A methionine, with a long, flexible, nonpolar side chain, lay in a helix near the N terminus of the target, a DUF4376 domain-containing protein. Aromatic and aliphatic neighbors surrounded it, and a short loop followed the helix. The binder was a helical miniprotein of 75 residues.

Target sequence: MTMLYQTMFEELLVAQGFDGLVTDHKNKLAQTLADRYKLSIFDITPAFILEHHKKLKMQLLDETCENAIKNGFTSVNGHKYRLNDGDQINFLGQKDYLRDEPDVTNVLWRTEDAGYVDHTREDWMVVQKEAFNHKLTQLTKYNTYVQKIKNAVTDKEVYNTNWEN

Starting binder sequence: MLEEFKRRFEELLKELKTAEEAARAGARLAAEFDRAALDANPGLDEDSPEYEELEESKSEFLDFQFEQIEEFEKQ

Computed backbone of the complex, before any changes:
Amino acid sequence: MTMLYQTMFEELLVAQGFDGLVTDHKNKLAQTLADRYKLSIFDITPAFILEHHKKLKMQLLDETCENAIKNGFTSVNGHKYRLNDGDQINFLGQKDYLRDEPDVTNVLWRTEDAGYVDHTREDWMVVQKEAFNHKLTQLTKYNTYVQKIKNAVTDKEVYNTNWEN
Amino acid sequence: MLEEFKRRFEELLKELKTAEEAARAGARLAAEFDRAALDANPGLDEDSPEYEELEESKSEFLDFQFEQIEEFEKQ
């Protein structure tokens, strides 16, 4: 019960902002924070809540970034490629293998739209570069959002910093 | 409006696996409810009885979500 209450009010803070909460739920959020940090309710100031909101929002954006990376990308070859943690490791391993084995001309690799597809070495290397650029793009986007959150001085600024696809 | 959003939340829960997912989905749906309510009542005076009814409706939806998530967690 108590953990569910903390989770729900923190999710509400992220989803609606503090200004968007009904008065009863503003009070419950403040009491939850006071209890968690062993503080007086009077220590739960607007500034305290803003910093807590920033922390939660950055955690959400971090998770969203990770999911955007893992969900992968569509290559110029038209196929869709997943990029979860295992896929990223496999990309590195395959690249290293191709470096050590110059006579290997083809790579069988999983696509999300067509299953395993045979790629020439050259075509696979394009996919590997696209995968790296996809990850870099998401991380750069994440950093931009984090800078906006860190510079925010109002609840609405934090609330309005959202991942845009 | 309230009954439709309650029904939508019940449908969402059928697709979810954890209480944390349910809390996140519920919070997003609650934000959607709040926006829909504001769009239906433009320029509503914050001191009016109509505004108080709107706030009570928001609270009722959130309380409903808490009840549903508690039942979800017991399963």

All structures and outcomes here were computed rather than measured, with each change in binding inferred from how favorably a model judged the predicted interface. Each design was made from the best one so far, called the working design, and compared with it.

The first design combined Lys58Met/Glu73Thr, both in the binder's third helix. The starting binder had no reliable placement on the target, so neither old residue had contacts to assign. The pair was expected to help binding and gave the new working design. Met58 packed against Val22 in the target's loop, while Thr73 made no consistent contact. An uncharged side chain plausibly suited valine better than lysine had, but the two substitutions could not be credited separately.

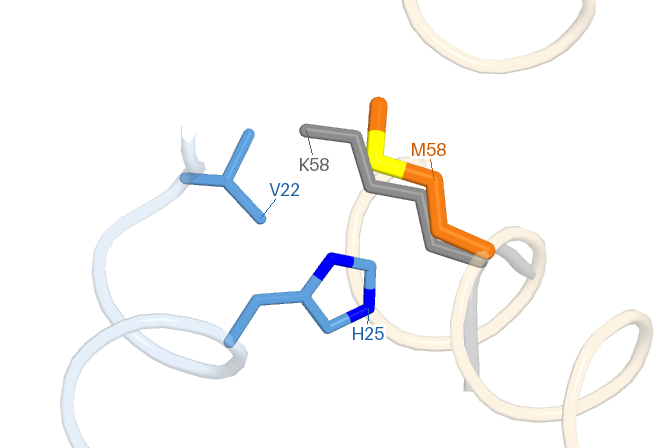
Lys58Met near target Val22 and His25, with the old binder overlaid on the new pose, the old side chain gray, the new one orange and target residues blue. In every panel, a dashed line is a polar contact in that particular model; the discussion ignores those that don't recur across predictions.

Leu62Phe changed a third-helix residue that rested against target Met8, Phe9 and His25. It was expected to help greatly and was carried forward. Phe62 packed against Tyr5, Met8, Phe9 and Leu12 of the target, and its broad ring probably covered this hydrophobic patch more fully than leucine could. Elsewhere, binder Phe66 took over from Gln65 against target Met8, binder Arg24 reached target Leu60, and binder Asp34 formed a hydrogen bond to target Gln16.

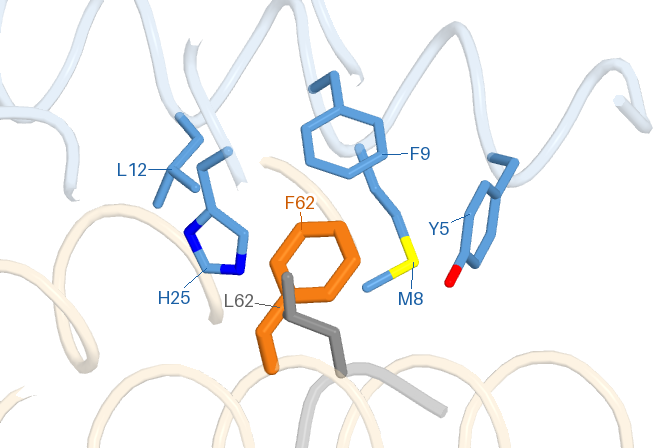
Leu62Phe with target Tyr5, Met8, Phe9, Leu12 and His25.

In the second helix, Leu38Asp replaced a residue that had no lasting contact with the target. The model expected this to help, and it joined the working design. Asp38 also stayed clear of the target, and the hydrogen bond from binder Asp34 to target Gln16 disappeared, so the contacts did not explain the gain.

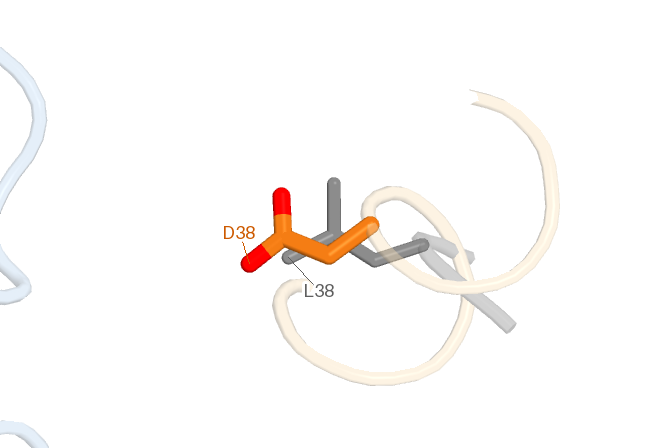
Leu38Asp, with no target residue near enough to draw.

Glu55Ile/Phe62Leu altered two third-helix positions. Binder Glu55 had packed against target Val22 and Asp24 and hydrogen-bonded to the backbone of Asp24, despite their like charges. Phe62 had covered the hydrophobic patch and, in this working design, also touched target His25. The combination was expected to hurt badly and was dropped. No reliable pose remained. Losing the ring had probably undone the earlier gain, although this design could not apportion the damage.

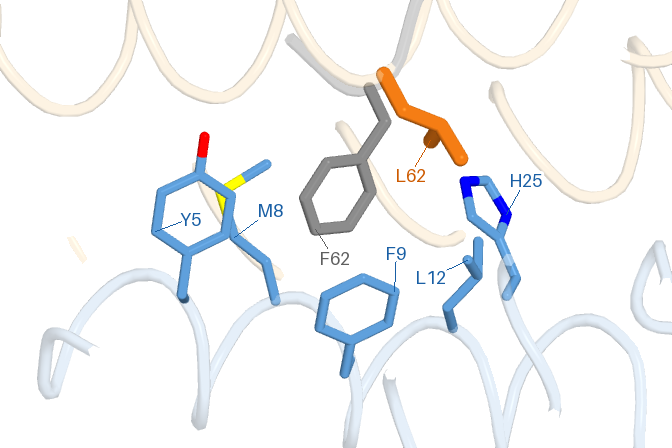
Phe62Leu overlaid on the earlier pose, with target Tyr5, Met8, Phe9, Leu12 and His25.

Phe62Asp/Glu70Arg paired another replacement of that ring with a charge reversal farther along the helix, where binder Glu70 grazed target Leu4. Together they were expected to hurt severely, and neither was kept. The binder could no longer be placed with confidence. A short, charged aspartate would be costly to bury among nonpolar side chains, making it the likelier cause, though Arg70 was not tested alone.

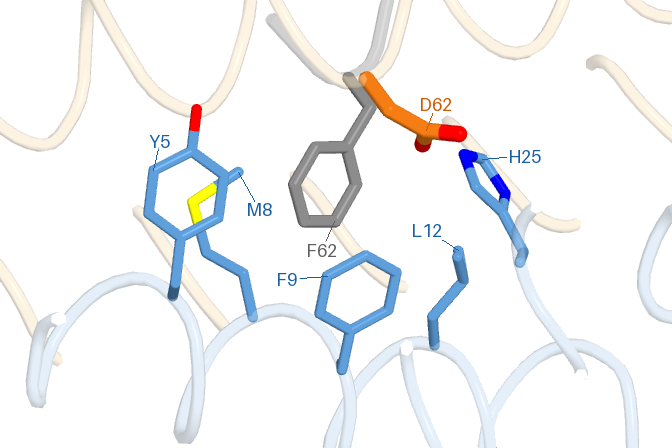
Phe62Asp overlaid on the earlier pose, with target Tyr5, Met8, Phe9, Leu12 and His25.

Glu55Ile was then made by itself, changing the residue that lay against target Val22 and Asp24. Even alone it was expected to hurt a great deal, and the working design stood. The pose again became uncertain. Isoleucine removed the nearby like charge, but it was shorter and could not form a side-chain hydrogen bond, and those losses apparently mattered more.

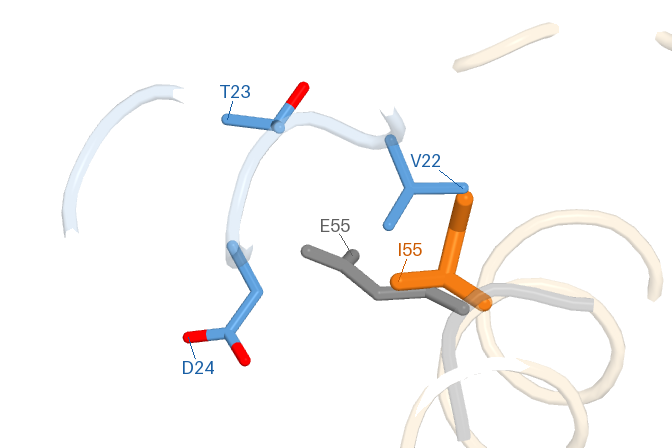
Glu55Ile overlaid on the earlier pose, with target Val22, Thr23 and Asp24.

Lys6Ile/Thr73Glu changed a first-helix residue and restored the original glutamate at binder position 73. Neither old side chain touched the target consistently. The prediction was that the pair would hurt heavily, so it was set aside. No dependable pose was found, a result the contacts could not account for and that could not be pinned on either substitution.

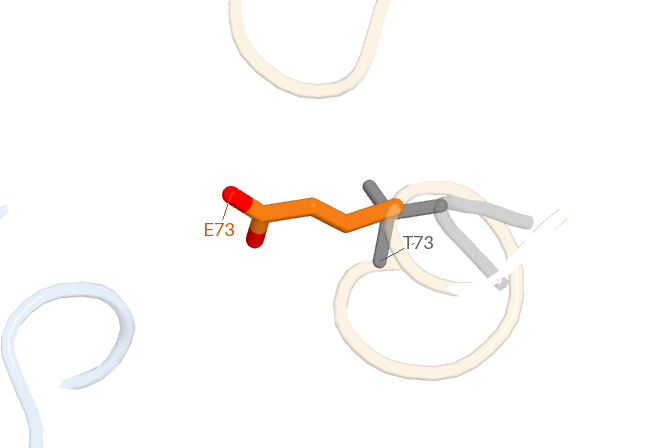
Thr73Glu overlaid on the earlier pose, with no target residue near enough to draw.

Ala30Glu lengthened a second-helix side chain that just brushed target Leu12. It was expected to make little difference and was not adopted. Glu30 packed against Leu12 and binder Ala31 met target Gln16, while binder Glu55 lost its hydrogen bond to the backbone of target Asp24. Gains and losses may have canceled, and that hydrogen bond seemed not to be indispensable.

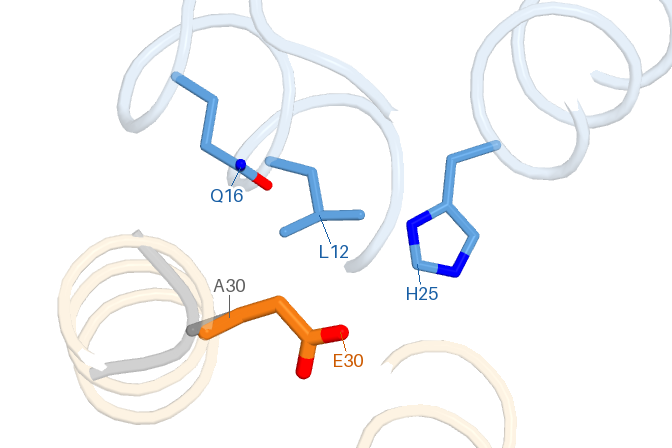
Ala30Glu with target Leu12, Gln16 and His25.

One turn farther along, Asp34Leu replaced a residue lightly touching target Gln16 and Gly20. This substitution was expected to hurt substantially and was discarded. Leu34 packed against target Leu136 and Leu139, outside the established site, and binder Phe62 lost contact with target His25. The new nonpolar side chain may have favored a less suitable arrangement of the two proteins.

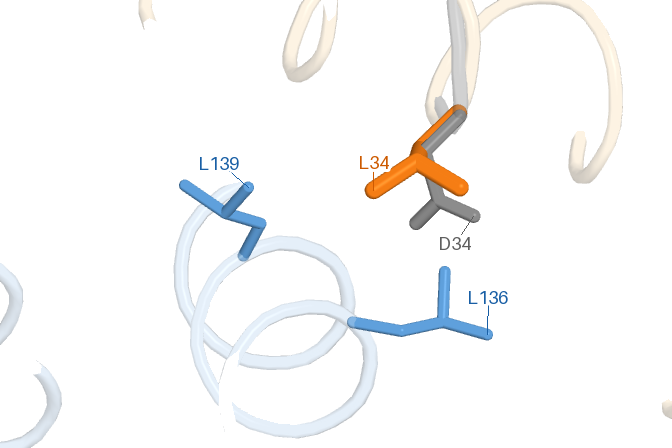
Asp34Leu with target Leu136 and Leu139, the old binder overlaid on the new pose.

Asp34Thr/Tyr51Leu changed the same aspartate along with a third-helix tyrosine. Binder Tyr51 had packed against target Val22 and hydrogen-bonded to both the side chain and backbone of target Thr23. The model expected the pair to hurt sharply, and the working design was retained. The variant had no trustworthy pose. Leucine could not reproduce the tyrosine's hydrogen bonds, but position 34 had already proved sensitive, so either substitution might have been responsible.

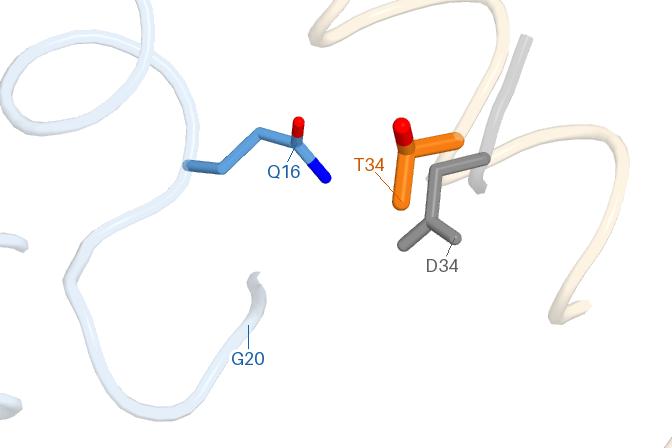
Asp34Thr overlaid on the earlier pose, with target Gln16 and Gly20.

Ala23Gly removed a methyl group from the binder's second helix, where it packed against target Met8. Small as the change was, it was expected to hurt greatly and was not kept. The model could no longer settle on a placement. Glycine probably left a gap beside the methionine, and its flexibility may also have weakened the helix.

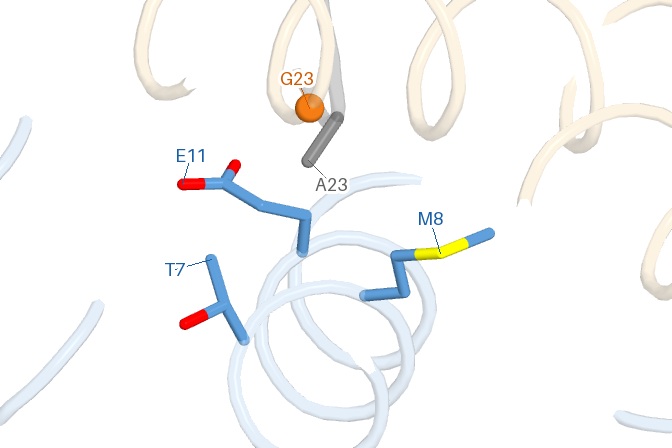
Ala23Gly overlaid on the earlier pose, with target Thr7, Met8 and Glu11.

Leu54Phe/Phe62Arg involved a third-helix leucine that skimmed target Val22 and the ring that sat on the hydrophobic patch. These substitutions were expected to hurt considerably and were abandoned. The binder took a different pose, in which Phe54 had no consistent contact. Arg62 hydrogen-bonded to target Gln94 and the backbone of Leu108, and packed against target Leu108, Trp109 and Tyr116. Its charge probably suited the original patch poorly, although the part played by Phe54 was unresolved.

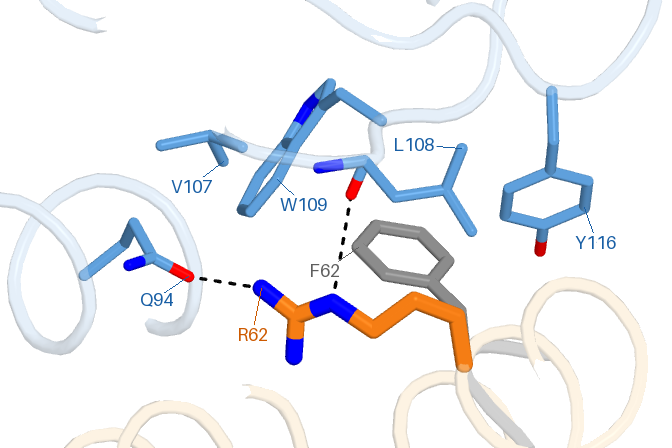
Phe62Arg with target Gln94, Val107, Leu108, Trp109 and Tyr116, the old binder overlaid on the new pose.

Glu55Asp kept the charge of the binder residue beside target Val22 and Asp24 but shortened it by one methylene group. It was expected to hurt markedly, so glutamate stayed. No convincing pose emerged. Taken with the isoleucine result, this suggested that charge alone was insufficient and that the position needed glutamate's reach to pack along the loop while presenting a polar tip.

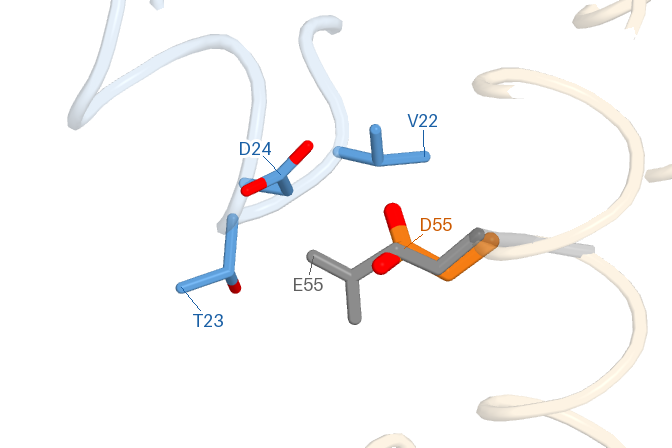
Glu55Asp overlaid on the earlier pose, with target Val22, Thr23 and Asp24.

Arg28Met changed a second-helix residue in marginal contact with target Ala15 and Leu60. The substitution was expected neither to help nor to hurt appreciably, and the working design was unchanged. Met28 only brushed Ala15. This peripheral position apparently accepted a long side chain with or without a charge.

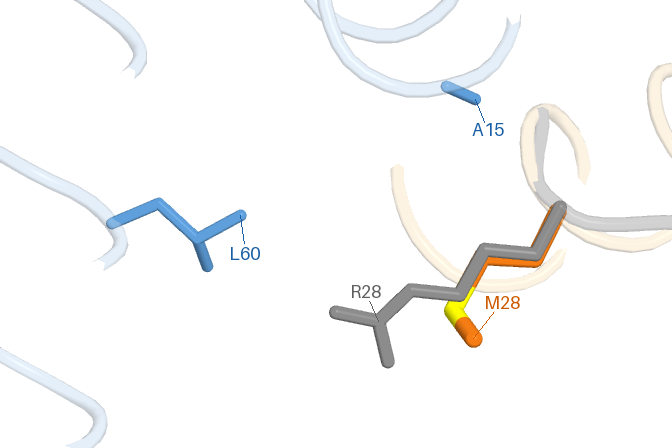
Arg28Met with target Ala15 and Leu60.

Asp63Gly replaced the neighbor of binder Phe62, a residue with no persistent target contact of its own. It was expected to hurt badly and was left out. The binder's placement became unreliable. No lost contact explained this, but glycine may have loosened the helix between the rings of Phe62 and Phe66.

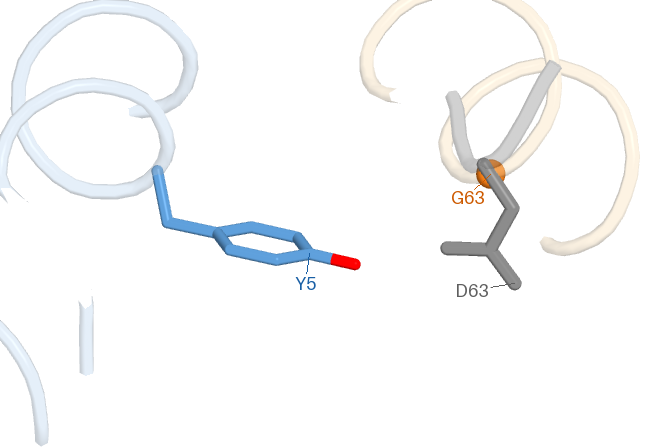
Asp63Gly overlaid on the earlier pose, with target Tyr5.

Arg35Leu altered a second-helix residue that only glanced against target Tyr159. The model expected it to hurt severely, and it was not carried forward. No well-defined pose survived. So faint a contact offered little explanation, though this substitution, like Asp34Leu, made the same stretch of helix more hydrophobic.

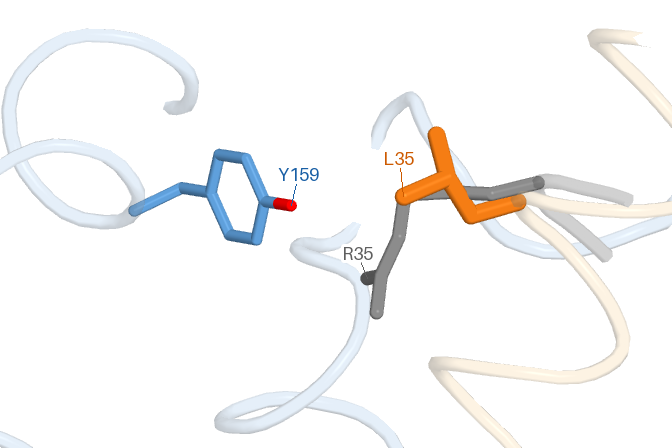
Arg35Leu overlaid on the earlier pose, with target Tyr159.

The best design overall carried Leu38Asp/Lys58Met/Leu62Phe/Glu73Thr. It had a confidently modeled interface and was expected to bind far better than the starting binder.

Final binder sequence: MLEEFKRRFEELLKELKTAEEAARAGARLAAEFDRAADDANPGLDEDSPEYEELEESMSEFFDFQFEQIEEFTKQ

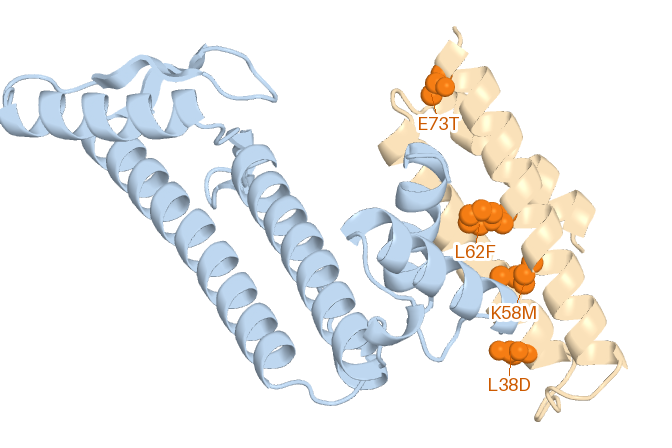
The final complex, with the target pale blue, the binder pale orange and side chains that differed from the start as orange spheres.

The predictions favored a binder that covered the hydrophobic face around target Met8. Binder Phe62 supplied a large aromatic ring, which outperformed leucine, and Ala23 supplied a small, close-fitting side chain. Binder Phe66 and Ile69 extended the packing to target Leu4, while Ala27 and Ala31 lay against target Leu12 and Ala15, respectively, although these positions were never varied.

Around the target's loop, the favored design mixed packing with polar contacts. Binder Met58 and Tyr51 met target Val22, Tyr51 hydrogen-bonded to target Thr23, and position 55 preferred glutamate to either shorter replacement. Two further, untested residues complemented the target's acidic groups: binder Ser59 hydrogen-bonded to target Asp24, and binder Arg24 formed salt bridges with target Glu11 and Glu63.

The predictions argued against glycine at binder positions 23 and 63, leucine at 34 and 35 and, on the evidence of paired substitutions, charge at 62. They favored aspartate over leucine at binder position 38, away from the interface, and were indifferent to the substitutions tried at 28 and 30.